# A helical minibinder against a YhcG N-terminal domain-containing protein

The starting design was a 63-residue minibinder with three helices and an acidic tail, set against a bacterial YhcG N-terminal domain-containing protein.

Target sequence: MDNEALLLPTDYGQWLADIKGRVLAARQKAALAANTELIALYWHIGRDILERQAVQGWGSKVIDRLGRDLREAFPEMKGFSRANLLYMRAFAEAWSDFEIVQQLVGQLPWGHNVLLFTRVKD

Starting binder sequence: MSEEELIIAIIEKLKELFKKTGNPSEFFAILRALLEGFDSPELQIKVLQRFFKFMIDDDDDDD

Computed backbone of the complex, before any changes:
């Protein structure tokens, strides 16, 4: 096994720095994509809560039970407190249509057709 | 001001509002109105991503 720097190409150090940069960028991009998926999930959970409370008369205690059941099922995940479930419901109420989910996952624009994630005027 | 500096400034104001309001519906109504004022869908998405990351990370308090 060779540990000698003499056996490395002259530009190895710069190449390694470039590779490290690419790895870090990829990790950041993956983390943002995962966060986007969680936001979409939160909207859907909030939407489901809204519909069941408005249409089927579910009481406020369902939010407490849902929070406990989700934390039990996914103990490694953050975000399922009662407070956050109330924020998920408020989120879905403020954006009552599917467009916010599509904007977040890159399918449809926010209130305008911006599937390309660019300004549509001008 | 750079786009990143703008996003940081917006996020700091949203964090402040989030902690002060205590009312989820009022908070998200204000957030939606703010985001509707942007001419950049990319900026809107970046703000949402950063704010939700903060909200999730801040959720280490129990119910």

The structures and outcomes described here came from a structural model and are plausible but untested predictions.

The binder's helix 2 lay across the target's Tyr87, Ala90, Phe91 and Trp95, with Phe18 of helix 1 also touching Tyr87. Helix 3 set Phe52 against the target's Ile39, Tyr42 and Phe91. Just beyond it, the binder's Asp59 hydrogen-bonded to the target loop from Gly79 to Ser81.

Each round mutated the incumbent, the best design up to that point. Mutated residues belong to the binder, and the partners they touch belong to the target.

## The aromatic patch and the end of helix 3

Round 1 introduced F28M/K46E/D63N. Phe28 had packed on the target's Tyr87, Ala90, Phe91 and Trp95, Lys46 had no steady partner, and Asp63 had touched Ser81 and bonded to the Arg82 backbone. Versus the start, the variant was predicted to bind better, and it became the incumbent. Met28 kept all but the Trp95 contact, Glu46 grazed the target's Leu32, and Asn63 came free. Flexible methionine may have suited the aromatic patch, but no mutation could be credited alone.

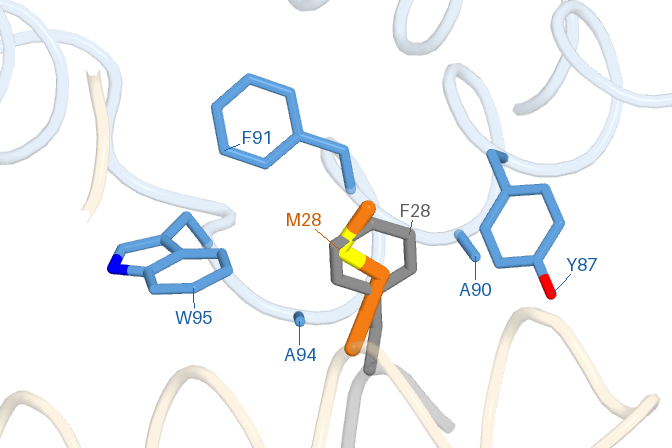
F28M beside the target's Tyr87, Ala90, Phe91 and Trp95, with the old side chain gray, the new one orange and target residues blue. Here and below, any dashes link polar atoms that lie close in one sampled model; the text goes by what most predictions agree on, which may be fewer bonds.

Round 2 tested P24K/R32A/I56L. Pro24 had rested on the target's Leu86 and Tyr87, Arg32 had lain on Trp95 while bonding to the Ala94 backbone, and Ile56 had met Leu38, Tyr42 and Lys78. The binding outlook was predicted to be strongly negative. No reliable pose emerged. Alanine could supply neither arginine's reach nor its hydrogen bond, though the other mutations may have mattered as much.

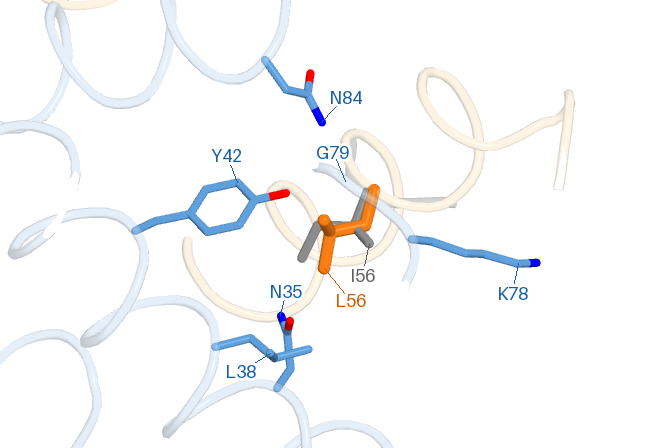
I56L, laid onto the earlier design's pose, near the target's Leu38, Tyr42 and Lys78.

Round 3 brought Q44A/K53D/M55L. Gln44 had packed on the target's Leu104 and Trp110, Lys53 had brushed Asn35, and Met55 had lain against Tyr42 and Tyr87. With these swapped in, the design ended up a weaker predicted binder. Its placement was uncertain, leaving open the parts played by lost packing, reversed charge and a newly branched side chain.

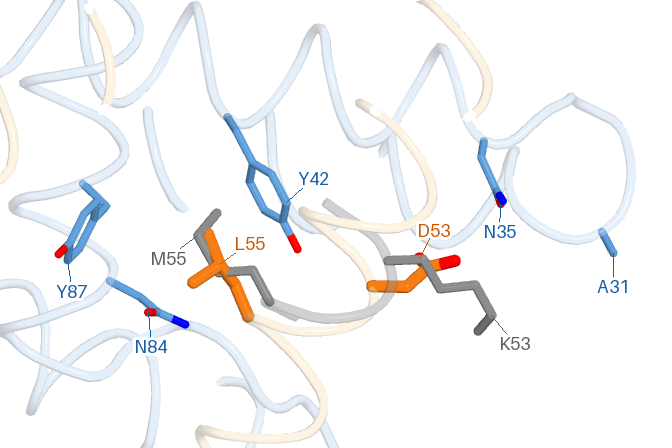
M55L and K53D with the target's Asn35, Tyr42, Asn84 and Tyr87.

Round 4 paired I56R/D60T. Ile56 had sat among the target's Leu38, Tyr42 and Lys78, and Asp60 had only skimmed Lys78. Against the incumbent, the pair was predicted to bind far worse, and it found no dependable pose. Arginine probably fared badly on a largely nonpolar patch beside a lysine, while removing the aspartate may have added to the charge mismatch.

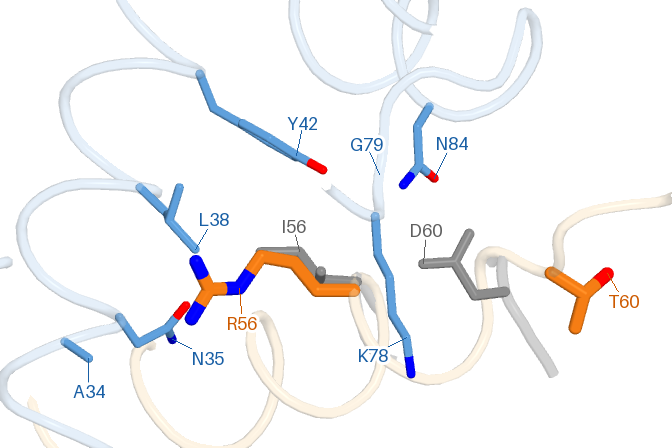
I56R and D60T, laid onto the earlier design's pose, near the target's Leu38, Tyr42 and Lys78.

## Around Leu104 and Tyr87

Round 5 made the single mutation I45Q, where isoleucine had packed on the target's Leu104. The computed outlook for binding was positive, and the variant became the incumbent. Gln45 kept that contact, and the binder's Gln49 gained a hydrogen bond to the target's Asn35. Glutamine can pack through its methylene groups while leaving its amide in water, and it may have let helix 3 settle slightly differently.

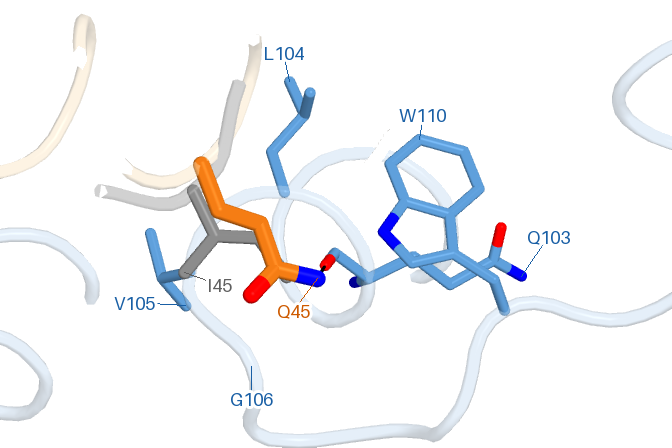
I45Q beside the target's Gln103, Leu104, Val105 and Trp110.

Round 6 combined M28G/I56L. Met28 had covered the target's Tyr87, Ala90 and Phe91, and Ile56 had touched Leu38 and Tyr42. The exchange left a much weaker predicted binder, with no trustworthy pose. Glycine removes the side chain and tends to loosen a helix, making it a natural suspect. However, I56L had also been present in round 2 and could not be cleared.

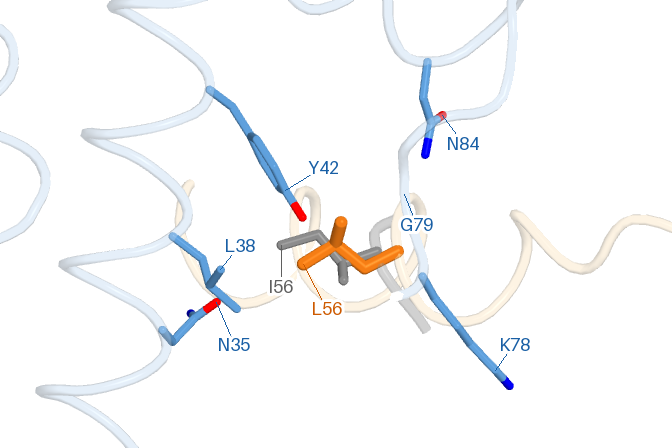
I56L with the target's Leu38, Tyr42 and Lys78.

Round 7 tried P24W, replacing the proline that lay on the target's Leu86 and Tyr87. Relative to the incumbent, it was expected to bind far worse. The model could not place it with confidence. Proline is compact and suits the start of a helix, so tryptophan, like the lysine tried earlier, may have been too large or failed to preserve the local backbone shape.

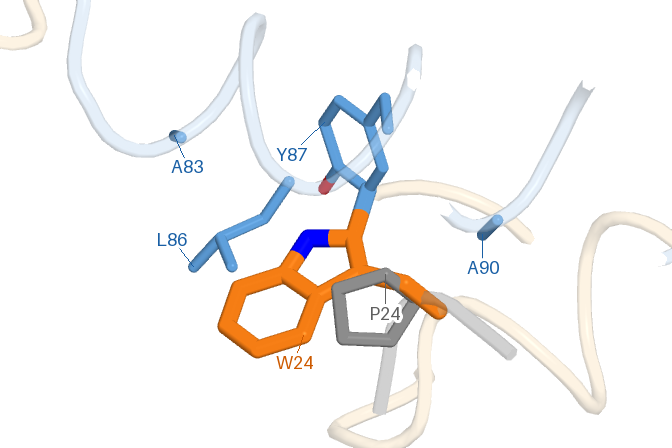
P24W near the target's Ala83, Leu86, Tyr87 and Ala90.

Round 8 examined L48Y, at a leucine that had packed on the target's Leu104. Its predicted binding prospects were much poorer, and no convincing complex formed. A rigid ring tipped with a hydroxyl was probably hard to accommodate in this nonpolar space.

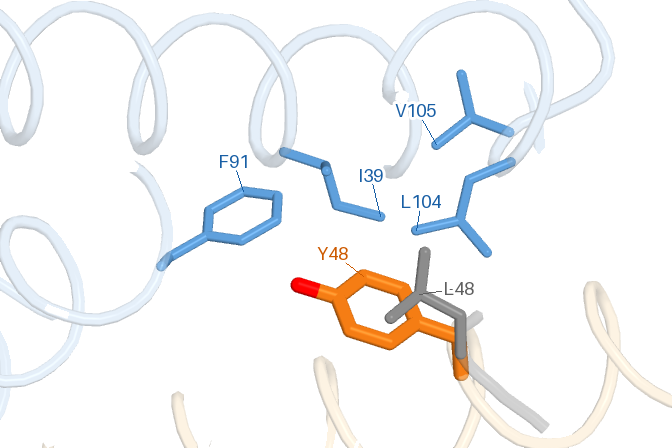
L48Y among the target's Ile39, Phe91, Leu104 and Val105.

Round 9 turned to Q44E, where glutamine had also leaned on the target's Leu104. Swapping in glutamate yielded a weaker binder in the model. Glu44 hydrogen-bonded to Trp95 but left Leu104. The binder's Leu35 also lost the target's Trp95, and its Gln49 lost Leu32 and the bond to Asn35. The new hydrogen bond apparently did not repay the disturbance around it.

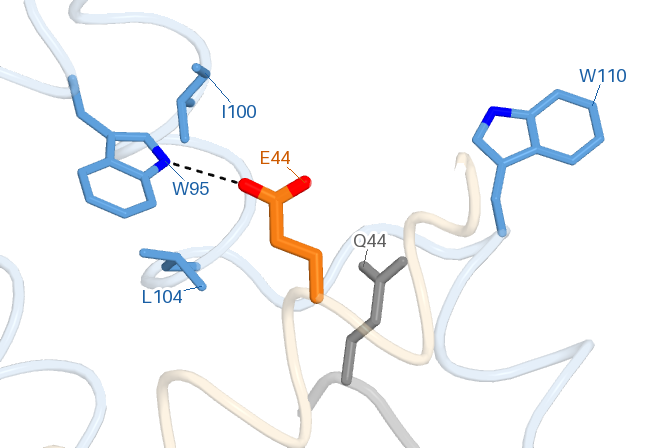
Q44E with the target's Trp95, Ile100, Leu104 and Trp110.

## The Trp95 flank and the Gly79 loop

Round 10 introduced L31M/M55I. Leu31 had packed on the target's Trp95, and Met55 on Tyr42 and Tyr87. Compared with the incumbent, the variant was predicted to bind worse. Met31 stayed on Trp95, but Ile55 left both tyrosines and merely grazed Asn84. The binder's Gln49 lost its bond to Asn35, and its Ile56 lost Leu38. The pattern suggested that position 55 needed methionine's unbranched reach, although neither mutation was tested alone.

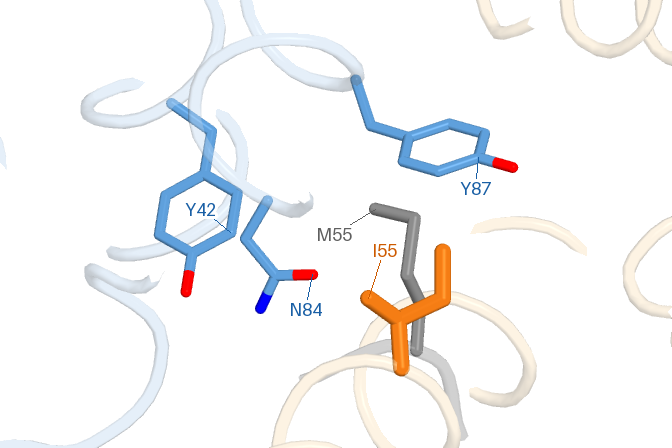
M55I beside the target's Tyr42, Asn84 and Tyr87.

Round 11 tested R32Q/D57W. Arg32 had engaged the target's Trp95 and Ala94 backbone, while Asp57 had bonded to Lys78 through its own backbone. The modelled outlook for binding was sharply negative, with no settled pose. Glutamine may have been too short to stand in for arginine, and tryptophan removed a negative charge near the target's lysine.

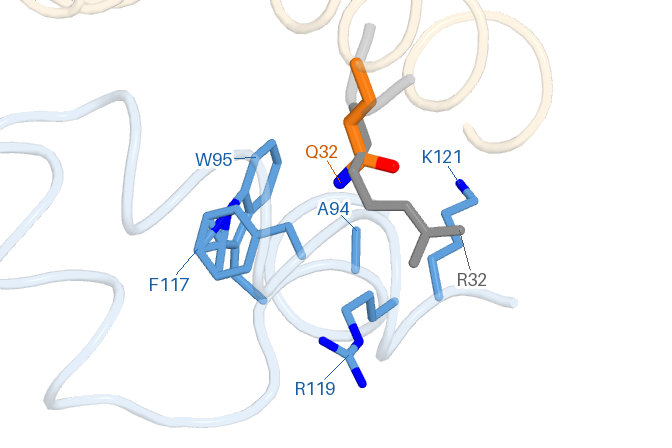
R32Q near the target's Ala94 and Trp95.

Round 12 brought M28A/E36D/P41A. Met28 had lain on the target's Tyr87, Ala90 and Phe91, Glu36 had no lasting contact, and Pro41 had touched Trp110. These replacements produced a far weaker predicted binder whose position was unresolved. As in round 6, shrinking residue 28 plausibly left the aromatic patch uncovered, but again other mutations came with it.

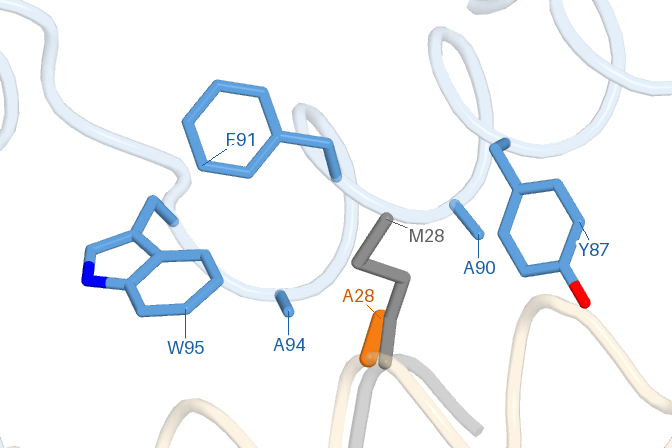
M28A with the target's Tyr87, Ala90, Phe91 and Trp95.

Round 13 paired Q44Y/D59G. Gln44 had touched the target's Leu104. Asp59 had hydrogen-bonded to the backbone of Gly79, Phe80 and Ser81, and to the side chains of Ser81 and Asn84. Versus the incumbent, the pair was computed to bind worse. Tyr44 kept Leu104 and bonded to Trp95, while Gly59 managed only a bond from its backbone to Ser81. The binder's Asp60 picked up the Gly79 backbone, but its Gln49 lost Asn35. Removing a carboxylate so well matched to the loop's donors was a likely cost, though Tyr44 may have contributed.

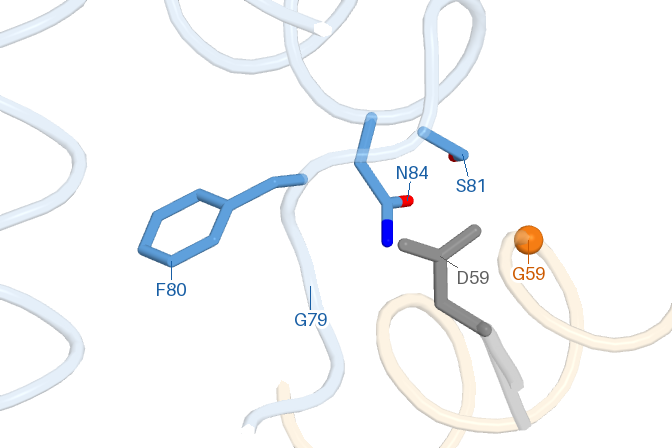
D59G at the target's Gly79, Phe80, Ser81 and Asn84.

Round 14 combined S25N/L31E/D57V. Ser25 had hydrogen-bonded to the target's Glu93, Leu31 had packed on Trp95, and the Asp57 backbone had bonded to Lys78. The binding forecast was strongly unfavorable, and no credible pose was found. Placing a charge against tryptophan's nonpolar surface was one likely penalty, inseparable here from the other changes.

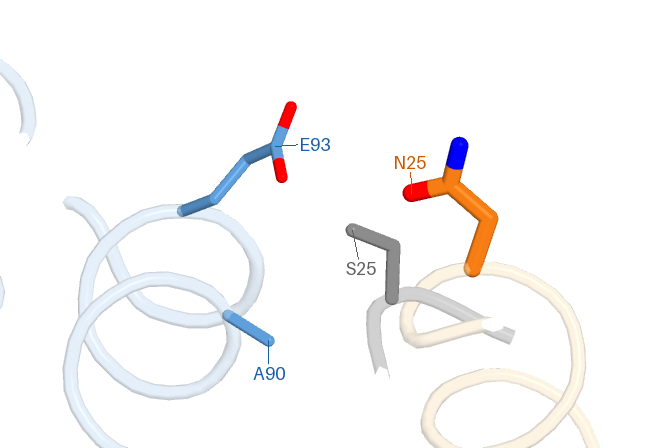
S25N, laid onto the earlier design's pose, near the target's Ala90 and Glu93.

## The middle of helix 3 and its helix 2 neighbor

Round 15 made L48M/Q49H. Leu48 had packed on the target's Leu104. Gln49 had touched Leu32 and hydrogen-bonded to Asn35, Thr36 and the Val105 backbone. With both swapped in, the design emerged as a much stronger predicted binder and became the incumbent. Met48 reached Phe91 as well as Leu104. His49 retained glutamine's contacts and added packing on Thr36 and Val105. Methionine could presumably bend where tyrosine could not, and histidine offered a flat surface without giving up hydrogen bonds. Their separate shares remained unknown.

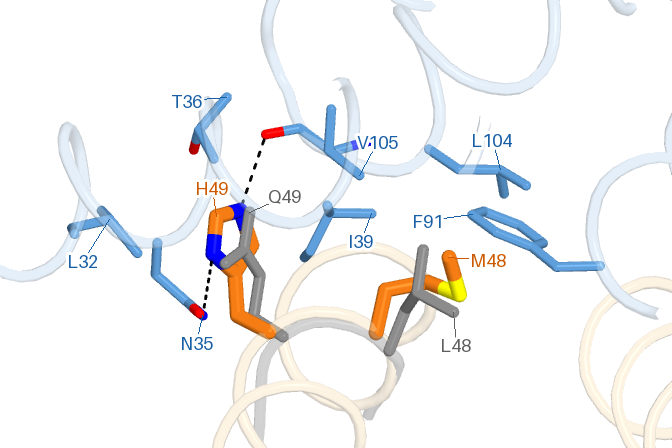
Q49H and L48M among the target's Leu32, Asn35, Thr36, Phe91, Leu104 and Val105.

Round 16 isolated K53D, at the lysine that brushed the target's Asn35. Against the incumbent, it was predicted to bind worse. Asp53 touched Asn35 just as lightly, so contacts did not explain the result. Aspartate's poor helix propensity, or its charge in an already acidic binder, may have been responsible.

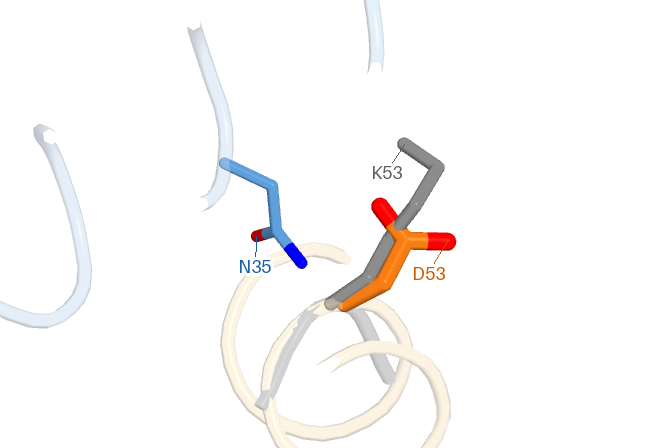
K53D beside the target's Asn35.

Round 17 tested L31N, where leucine had packed on the target's Trp95. The predicted outlook for binding was heavily negative, and the pose became unreliable. Asparagine is close to leucine in size but polar and less suited to helices, which suggested, in line with round 14, that this position needed a hydrophobic helix former.

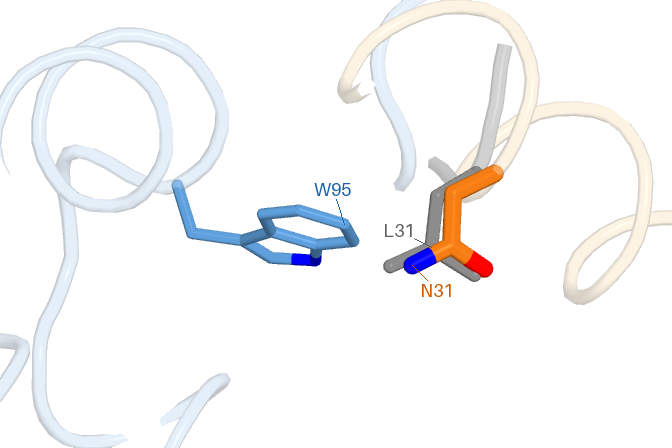
L31N beside the target's Trp95.

## What the target wants from a binder

The best design came from round 15 and carried F28M/I45Q/K46E/L48M/Q49H/D63N. It was predicted to bind far better than the start, with a confidently modelled interface.

Final binder sequence: MSEEELIIAIIEKLKELFKKTGNPSEFMAILRALLEGFDSPELQQEVMHRFFKFMIDDDDDDN

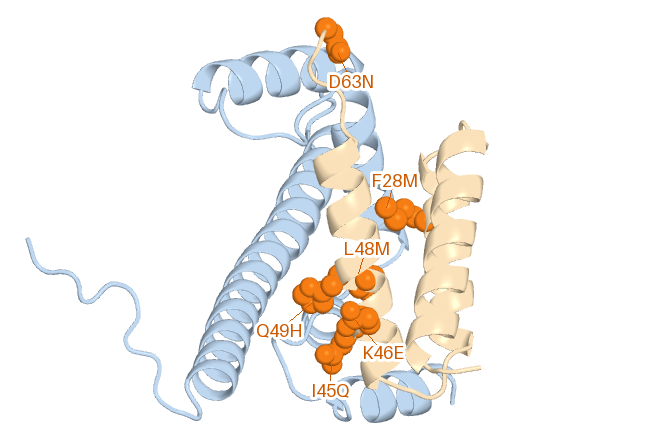
The final complex, with the target pale blue, the binder pale orange and side chains that differ from the start shown as orange spheres.

The predictions favored nonpolar cover over the target's Tyr87, Phe91, Trp95 and Leu104. On the binder, this meant compact Pro24, hydrophobic Leu31 and flexible methionines at 28, 48 and 55. Phe52 and Ile56 extended the cover toward the target's Tyr42, although Phe52 was never varied.

Polar groups were favored where they could pack as well as meet water or a bonding partner: Arg32 at the target's Ala94 and Trp95, Gln44 and Gln45 on Leu104, and His49 between Asn35, Thr36 and Val105. The best design also kept the Asp59 carboxylate against the target's Gly79 loop.

The clearest predicted liabilities, each tested alone, were tryptophan at binder position 24, asparagine at 31, tyrosine at 48 and acids at 44 or 53. Combined mutations argued more tentatively against shrinking 28 or 32, branching 55, and replacing Ile56 or Asp59.